Reading a minibinder against phospholipase A2, one mutation at a time

The target here is phospholipase A2 from Dipnotetrapodomorpha, an enzyme that cuts fatty acids from phospholipids; the chain shown may be only one domain of it. The surface the binder covers mixes two characters. Part of it is greasy, built from leucines and a phenylalanine, and around that sit several positively charged lysines plus an arginine and a histidine. A binder therefore has to bury oil and answer positive charge at the same time. The effects described below come from a structure prediction model, not from measurements, so real binding may look quite different.

Target sequence: MESVRLLLLLLFTTVSGKSHVHRRGLTELATTITCATKSSALVYLKYGCYCGLGGSGQPQDQVDWCCQKHDCCYKAASDAGCIPKLQTYSWNCVNNTVECASSQSKCAAIACKCDQELSHCLASAKYNKKHFLSLASDCGDQSPKCE

Starting binder, 83 residues: LEELVQRIADKLDEVEDNPTDKKKVQELQDLFIELGERDPSARPYVKLALAYIGDLKKAKTVDDKLDLVTMTQMVFREYRAAQ

Predicted complex (target, then binder):
């Protein structure tokens, strides 16, 4: 266990000894997507109107709808008191299927479920390269509401 | 090319520490542009990193800016791993 030490320092190497990856739960999100889609997660990091950070407007295709649902899942997790972007969790990749560990904290289970659903949604969606790197301004004024 | 990669790594740390510093963000952007010019294999990664840096300049809160720095760091890490 690395004991990332909440405490500090050590002498620690320095004030900038903090782990850049550990401050965000993005590693799990990227690896769960790779598990289910067999593709680099990079192709989804800025796609359509909702894939990437934030989003608004009309989802452009099924991939974009997967991402809109994921944004809503993260918002619901936030409303429940979690911080899913920073939450790590336990999971396994089994036959290209994301399986969340059955015994973990409430916020870990919620974050894992959001990422699992996204990953499986993306795996069944047709990828359209024309939506890669879409401008948010091309998405229109009308945003679907979250469920 | 290794020197440029190290300068990008250092500048990413500087921007993470001060994501509202417009001069540092501009320097980071210029370094990624230089990377894409000097290493054709970096172009897909640079295109995505520059898109995130553009969003970083427009973001309204420090938390949103830090999320975008993290996404830029992920793209850079993937580039380095592919070398």
């Amino acid at each position: 266990m690395e004991s990332v030490r909440l405490l500090l320092l050590l002498l620690f190497t320095t004030v900038s000894g903090k782990s850049h990856v550990h401050r965000r739960g993005l590693t799990e999100l990227a690896t769960t997507i790779t598990c289910a889609t067999k593709s680099s997660a990079l192709v989804y990091l800025k796609y359509g109107c909702y894939c990437g950070l934030g989003g608004s407007g009309q989802p452009q295709d099924q991939v974009d709808w997967c991402c809109q649902k994921h944004d809503c899942c993260y918002k619901a997790a936030s409303d429940a008191g979690c911080i899913p972007k920073l939450q790590t969790y336990s999971w396994n990749c089994v036959n290209n299927t994301v399986e969340c560990a059955s015994s973990q904290s409430k916020c870990a289970a919620i974050a894992c479920k959001c990422d699992q659903e996204l990953s499986h949604c993306l795996a069944s969606a047709k990828y359209n390269k024309k939506h890669f790197l879409s401008l948010a301004s091309d998405c229109g004024d009308q945003s679907p509401k979250c469920e | 090319l290794e020197e440029l990669v190290q300068r990008i790594a250092d500048k990413l740390d500087e921007v993470e520490d001060n994501p509202t510093d417009k001069k540092k963000v501009q320097e980071l952007q210029d370094l990624f542009i230089e990377l894409g010019e000097r290493d054709p294999s970096a172009r897909p990664y640079v295109k995505l990193a520059l898109a995130y840096i553009g969003d970083l300049k427009k973001a309204k809160t420090v938390d949103d800016k830090l999320d975008l720095v993290t996404m830029t760091q992920m793209v850079f890490r993937e580039y380095r791993a592919a070398q």

On the target, the helices of this patch supply Lys18, His22, Arg23, Leu26, Ala30, Leu42, Leu45 and Lys85, while the loops supply Ser40, Lys46, Gly52, Leu53, Phe132 and Leu133. The starting binder is the first baseline. The model doesn't settle on how it docks, so its contacts can't be read residue by residue. Each variant below is built on the baseline of the moment, and it's worth guessing each outcome from the mutation alone before reading on.

1. T72I, in helix 4 of the binder. In silico, the T72I variant's affinity is on par with the baseline, which stays as it is. The swap trades a small polar side chain for a larger, purely greasy one. Neither Thr72 nor Ile72 can be assigned a target partner, because the docking is unsettled in both cases. The contacts don't explain the tie.

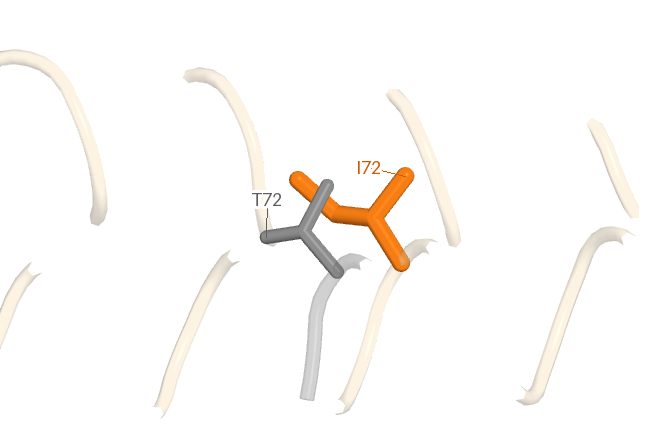
Close-up of T72I, with the old side chain gray and the new one orange; no target residue (these would be blue) is close enough to be drawn. Each close-up shows one of several predicted models, with close polar atoms joined by dashes; the text follows the consensus of the predictions, so the two can differ.

2. D13N/D67Y, one mutation in helix 1 and one in helix 4. D13N/D67Y, applied to this binder, is predicted to yield a binder of the target equivalent to the baseline, so the starting design is kept. Both mutations remove a negative charge, and the second brings in an aromatic ring. No dependable contact can be named for either position before or after, so the result can't be divided between them.

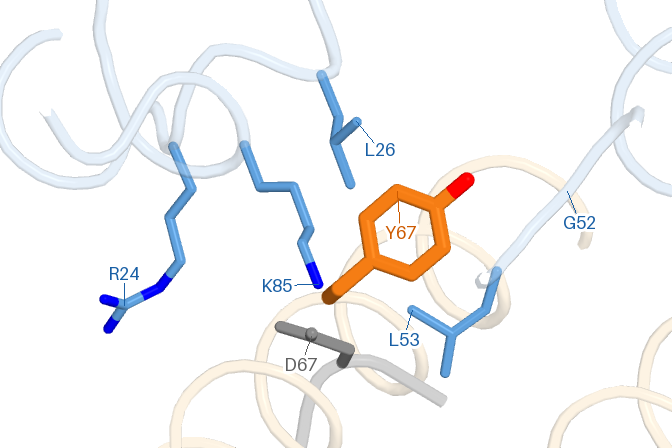
Close-up of D67Y, with target residues Arg24, Leu26, Gly52, Leu53 and Lys85.

3. K47E/M74R, in helices 3 and 4. The binder with K47E/M74R is predicted to underperform the baseline, and it is dropped. Lys47 changes from positive to negative, while Met74 gives up a greasy side chain for a long, charged one. Contacts are unreadable on both sides of the comparison. One possible reason is that Arg74 adds positive charge facing a target patch already rich in it, but the two mutations were never separated.

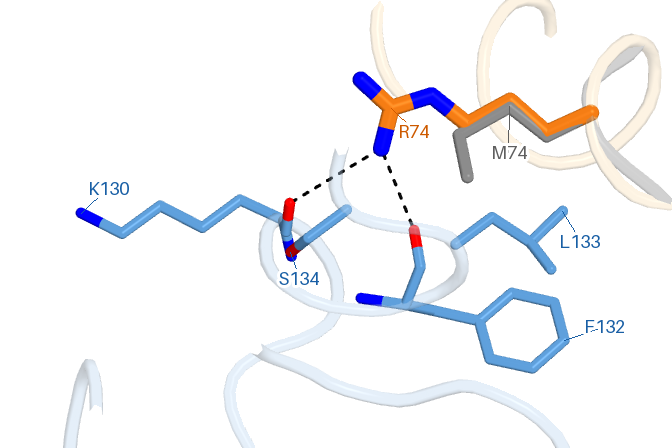
Close-up of M74R, the old binder laid onto the new pose, with target residues Lys130, Phe132, Leu133 and Ser134.

4. L48I, in the middle of helix 3. Binding to the target after L48I is predicted to be unchanged, tentatively, and the baseline stands. Leucine and isoleucine are the same size and equally greasy; only the branching differs. The model gives no trustworthy partner for either one. The tie probably reflects how little the chemistry has changed.

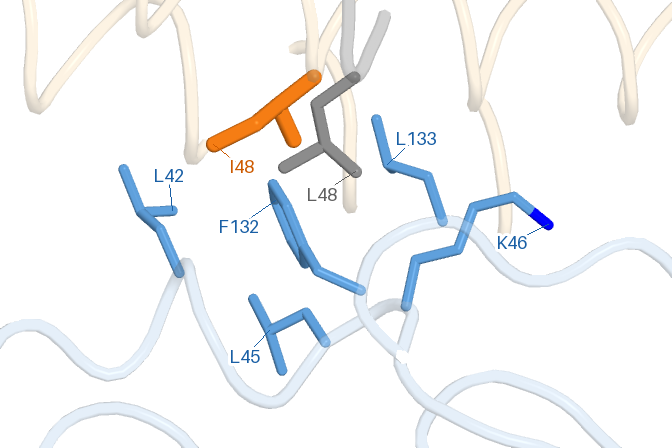
Close-up of L48I, with target residues Leu42, Leu45, Lys46, Phe132 and Leu133.

5. D55E/M74N, in helices 3 and 4. Predicted affinity class for D55E/M74N: compromised, so the baseline is unchanged. Glu55 keeps the negative charge of Asp55 on a longer side chain, whereas Asn74 replaces a greasy methionine with something shorter and polar. With no settled docking, neither change can be tied to a contact. The loss of greasy surface at 74 may contribute, though the pair can't be split.

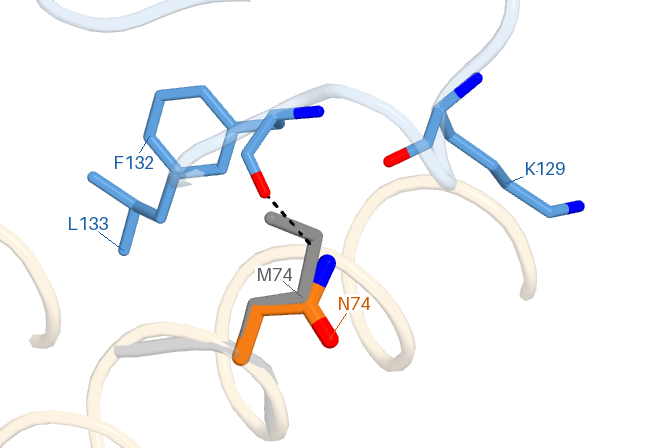
Close-up of M74N, the old binder laid onto the new pose, with target residues Lys129, Phe132 and Leu133.

6. L48D/A51E, two mutations about one turn apart on helix 3. In silico, the L48D/A51E variant's affinity declines relative to the baseline, and the starting design is kept. Each mutation puts a negative charge where there was a nonpolar side chain. Target contacts can't be assigned before or after. A likely reason is that charge is costly to bury if this face of the helix meets the greasy part of the target.

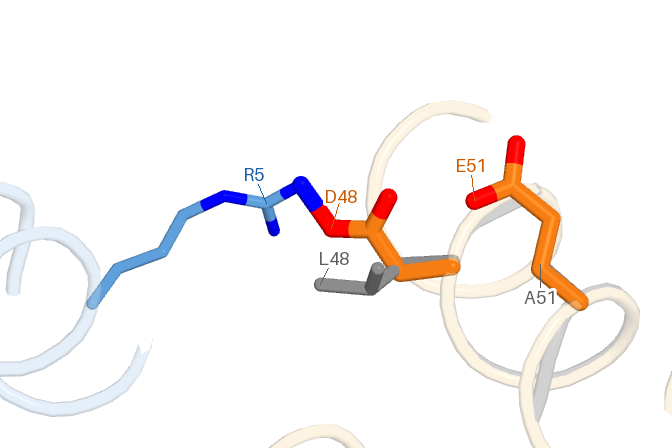
Close-up of L48D/A51E, the old binder laid onto the new pose, with target residue Arg5.

7. E16Q, toward the end of helix 1. E16Q, applied to this binder, is predicted to yield a binder of the target equivalent to the baseline, which carries on unchanged. Glutamine has nearly the shape of glutamate but no charge. Neither side chain has a reliable partner on the target. The tie suggests that the negative charge at 16 isn't doing much for predicted binding.

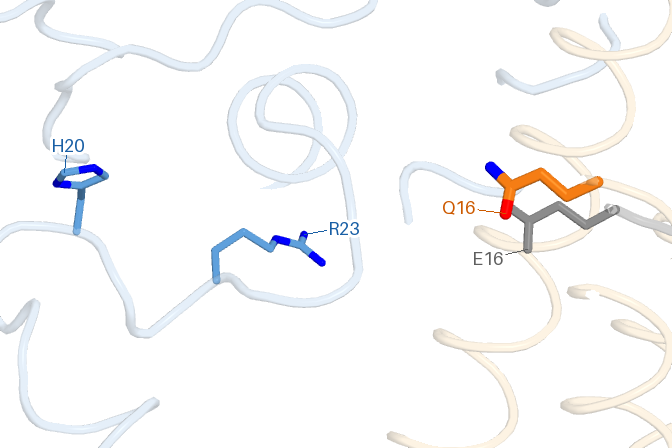
Close-up of E16Q, with target residues His20 and Arg23.

8. A51V, in helix 3. The binder with A51V is predicted to match the baseline, so nothing is carried forward. Valine is somewhat bulkier than alanine and stays nonpolar. The docking is still too uncertain to say what either residue touches. The small size of the change, with no charge introduced, may be why the prediction hardly moves.

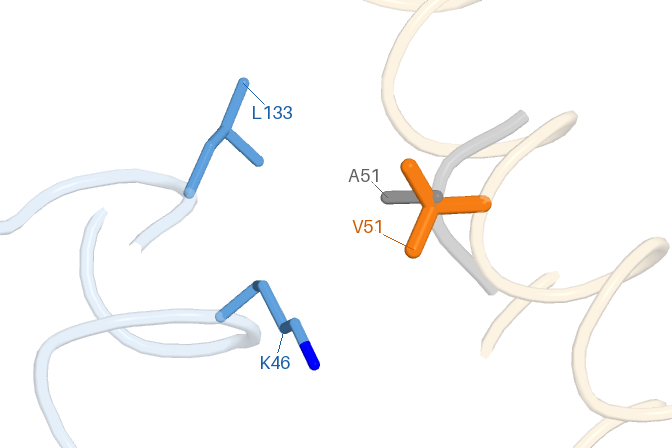
Close-up of A51V, with target residues Lys46 and Leu133.

9. R77K, near the end of helix 4. Binding to the target after R77K is predicted to be unchanged, tentatively, and the baseline remains. Arginine and lysine are both long and positively charged. No firm contact can be read for either. Since the charge is preserved, a tie is unsurprising, but it leaves open whether a positive charge is wanted here at all.

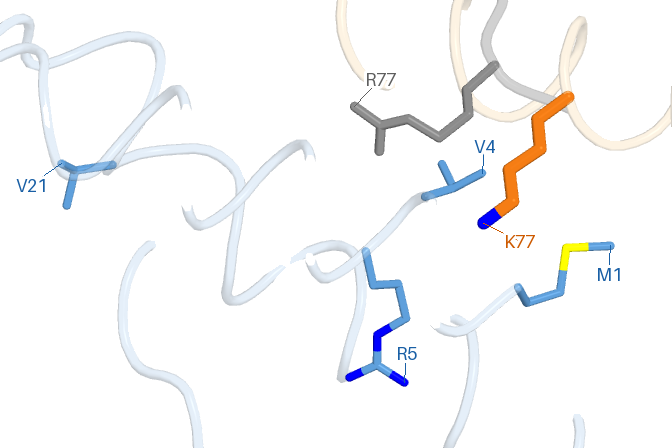
Close-up of R77K, with target residues Met1, Val4, Arg5 and Val21.

10. L48E/D55E, both in helix 3. Predicted affinity class for L48E/D55E: compromised, and the variant is set aside. Leu48 becomes a charged glutamate, while Asp55 is only lengthened, with its charge intact. The model offers no dependable contacts for the old or new residues. Putting a charge in place of a greasy leucine is the more drastic change and may be the main cost, but D55E isn't tested alone.

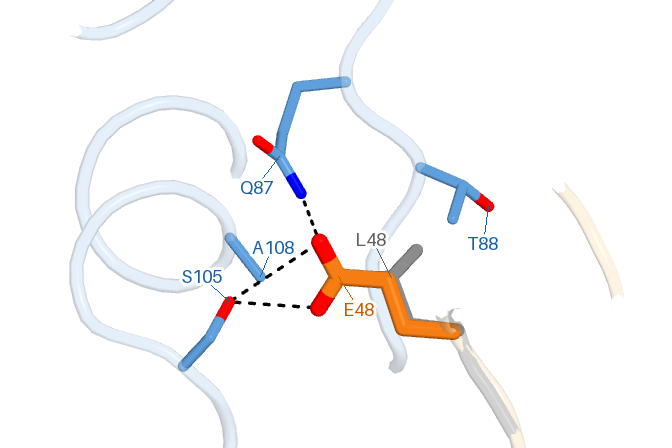
Close-up of L48E, the old binder laid onto the new pose, with target residues Gln87, Thr88, Ser105 and Ala108.

11. D67Q/E78M, both in helix 4. In silico, the D67Q/E78M variant's affinity declines relative to the baseline, which is retained. Two negative charges disappear: one is replaced by a neutral polar side chain, the other by a greasy one. Contacts can't be read for either position. Losing negative charge opposite a lysine-rich surface is a plausible reason, though which position matters more is unknown.

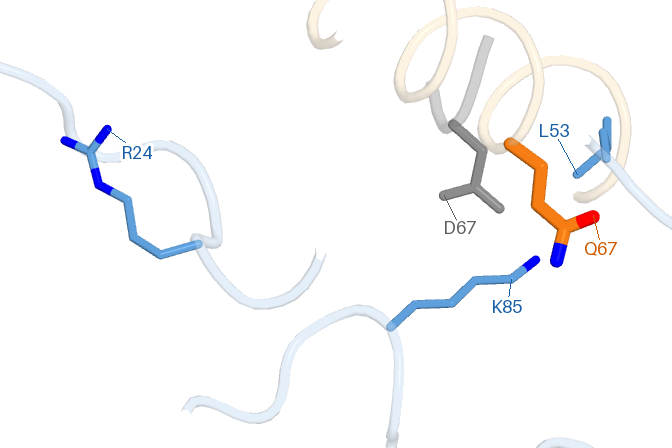
Close-up of D67Q, with target residues Arg24, Leu53 and Lys85.

12. E16R/D55T, in helices 1 and 3. E16R/D55T, applied to this binder, is predicted to yield a looser binder of the target, so the starting design stays. Glu16 flips from negative to positive, and Asp55 loses its charge altogether. As before, the docking is too vague to give either residue a partner. Both mutations make the binder less negative, which probably suits a basic patch poorly; the share owed to each can't be told.

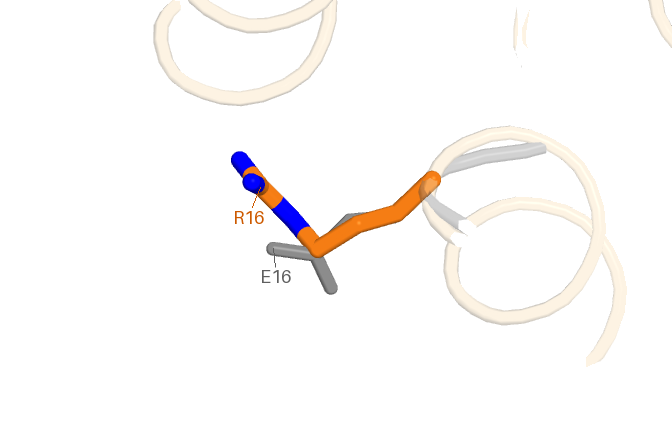
Close-up of E16R, the old binder laid onto the new pose; no target residue is close enough to be drawn.

13. D17E/D63R, at the end of helix 1 and the start of helix 4. The binder with D17E/D63R is predicted to underperform the baseline and isn't kept. Glu17 is a longer version of the same negative charge, while Arg63 reverses the charge at its position. No contact can be trusted before or after. Repulsion between Arg63 and the target's lysines is a possible reason, with the caveat that D17E came along too.

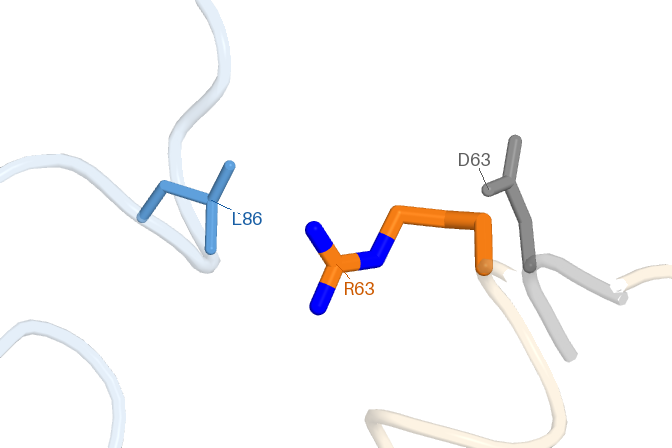
Close-up of D63R, with target residue Leu86.

14. Y52L, in helix 3. Binding to the target after Y52L is predicted to be improved, and by a large margin; this variant becomes the new baseline. Tyr52 had no readable partner, whereas Leu52 sits in a docking the model now holds with enough certainty to interpret. Even so, Leu52 only grazes the target's Leu45. A greasy side chain suits that neighbour, but so slight a contact doesn't account for so large a gain.

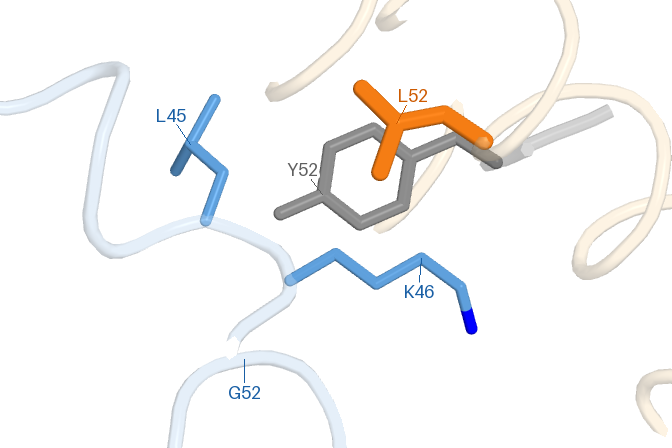
Close-up of Y52L, with target residues Leu45, Lys46 and Gly52.

15. P40E/R77T, at the start of helix 3 and near the end of helix 4, built on the Y52L binder. Predicted affinity class for P40E/R77T: improved, so both mutations are carried forward. Position 40 has no lasting contact with the target either way. Arg77 brushes the target's His20, and Thr77 gives that up. Removing a positive charge near a basic surface may help, but the pair can't be separated, and P40E could matter just as much.

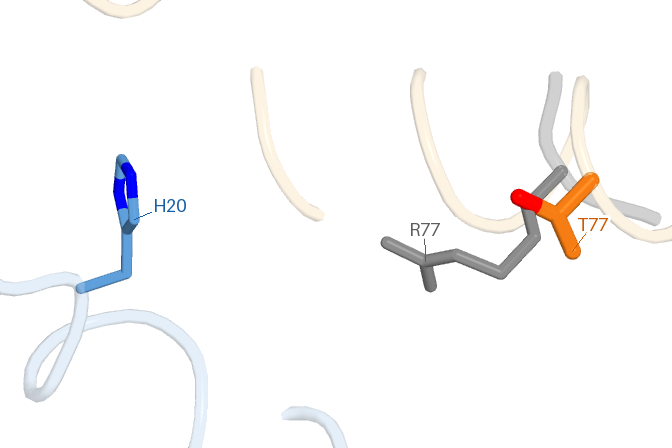
Close-up of R77T, with target residue His20.

16. V5A/T72I, in helices 1 and 4. In silico, the V5A/T72I variant's affinity is on par with the baseline, which now carries Y52L, P40E and R77T and stays that way. Neither position holds on to the target before or after the change. That fits the tie: trimming Val5 and making position 72 greasier both happen away from any lasting contact.

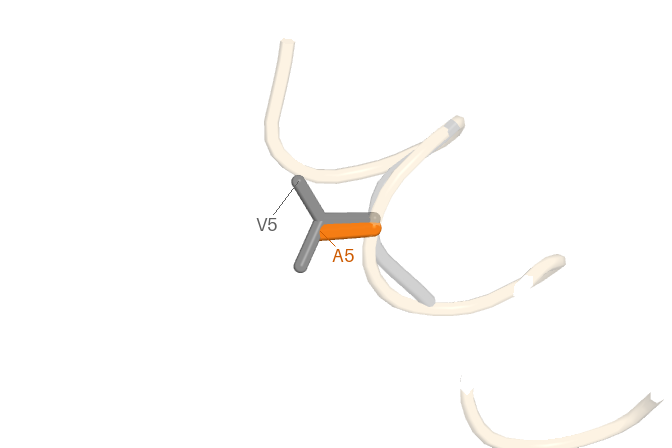
Close-up of V5A, the old binder laid onto the new pose; no target residue is close enough to be drawn.

17. Q73R, in helix 4. Q73R, applied to this binder, is predicted to yield a binder of the target equivalent to the baseline, so it isn't adopted. Gln73 makes no lasting contact, while Arg73 lightly meets the target's His20. Elsewhere, the binder's Leu66 comes to rest against the target's Arg23. These extra touches bring no predicted gain, perhaps because another positive charge finds little to pair with here.

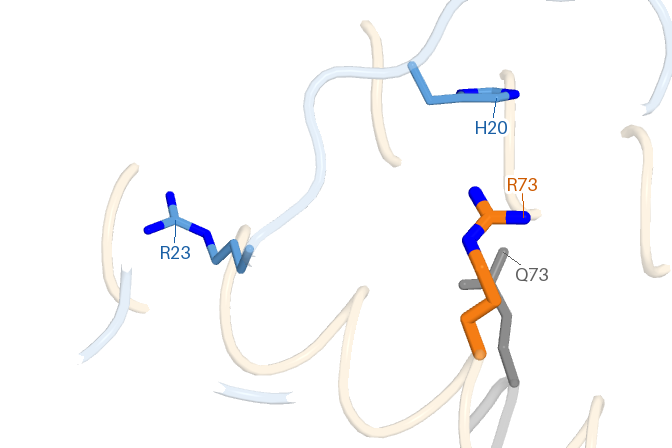
Close-up of Q73R, with target residues His20 and Arg23.

18. V15A, in helix 1. The binder with V15A is predicted to match the baseline, which is left alone. Val15 doesn't reach the target reliably, and the smaller Ala15 doesn't either. The neighbouring Glu16 of the binder picks up a contact with the target's Ser19, yet the ranking doesn't move. One added contact at the edge evidently isn't enough to shift the prediction.

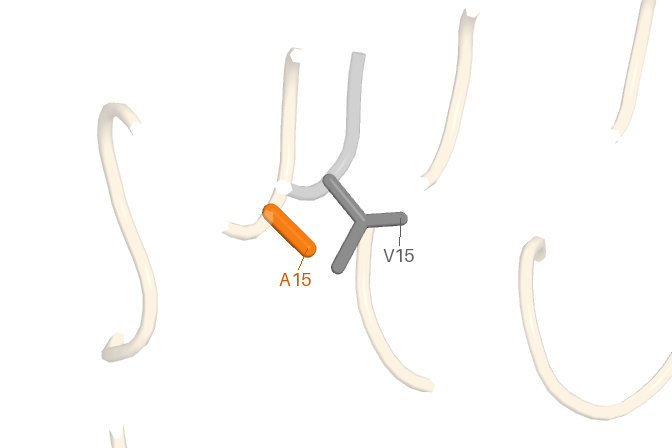
Close-up of V15A; no target residue is close enough to be drawn.

The best design overall is the starting binder with Y52L, P40E and R77T, predicted to bind far better than the start.

Final binder: LEELVQRIADKLDEVEDNPTDKKKVQELQDLFIELGERDESARPYVKLALALIGDLKKAKTVDDKLDLVTMTQMVFTEYRAAQ

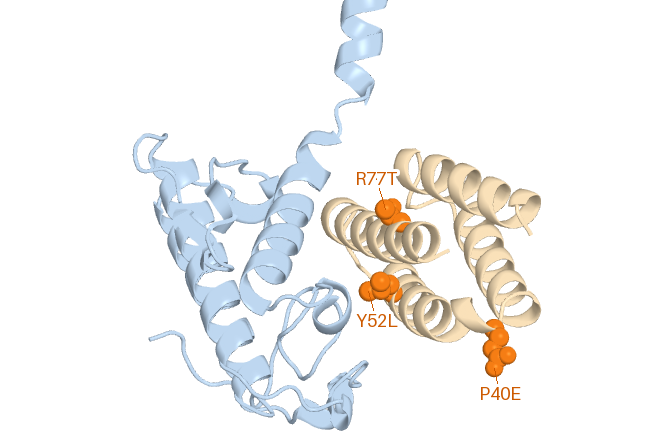
The whole final complex, target pale blue and binder pale orange, with the side chains that differ from the start shown as orange spheres.

So what does this target want from a binder? The predictions favor a greasy centre on helices 3 and 4, framed by negative charge.

In the final model, the binder's Leu48 is the clearest greasy anchor, resting against the target's Leu42, Leu45 and Phe132. Isoleucine does equally well there, while both variants that put an acid at 48 are predicted to lose, each alongside a second mutation. Tyr45, Met71 and Val75 add to the same greasy contact, touching Leu42, Leu45 or Leu53, and Leu68 meets Leu53. Ala51 lies against Lys46; valine is tolerated, and a glutamate there appears only in a losing pair.

The charged positions answer the target's lysines. In the final model, Asp17 pairs with Lys18, Asp55 with Lys46, and Asp63 and Asp67 with Lys85. Glu78 hydrogen-bonds to Ser40 and also touches Leu42. Keeping these acids is the safer bet, with some doubt. Every change at 17, 55, 63 and 78 lost, but always with a partner mutation. At 67, tyrosine held level alongside D13N, whereas glutamine lost alongside E78M.

Among the mutations carried forward, leucine at 52 has the strongest support, since it was tested alone, although its contacts don't explain its effect. Glu40 and Thr77 are favored only as a pair.

What to avoid, on these predictions: acids in the greasy centre, especially at 48, and positive charge where the binder faces the target's lysines. Polar or charged replacements for Met74 also look unpromising, though only from paired variants. Positions 5, 15 and 72 make no lasting contact in the final binding mode, and the mutations tried there changed little, so they are poor places to look for gains.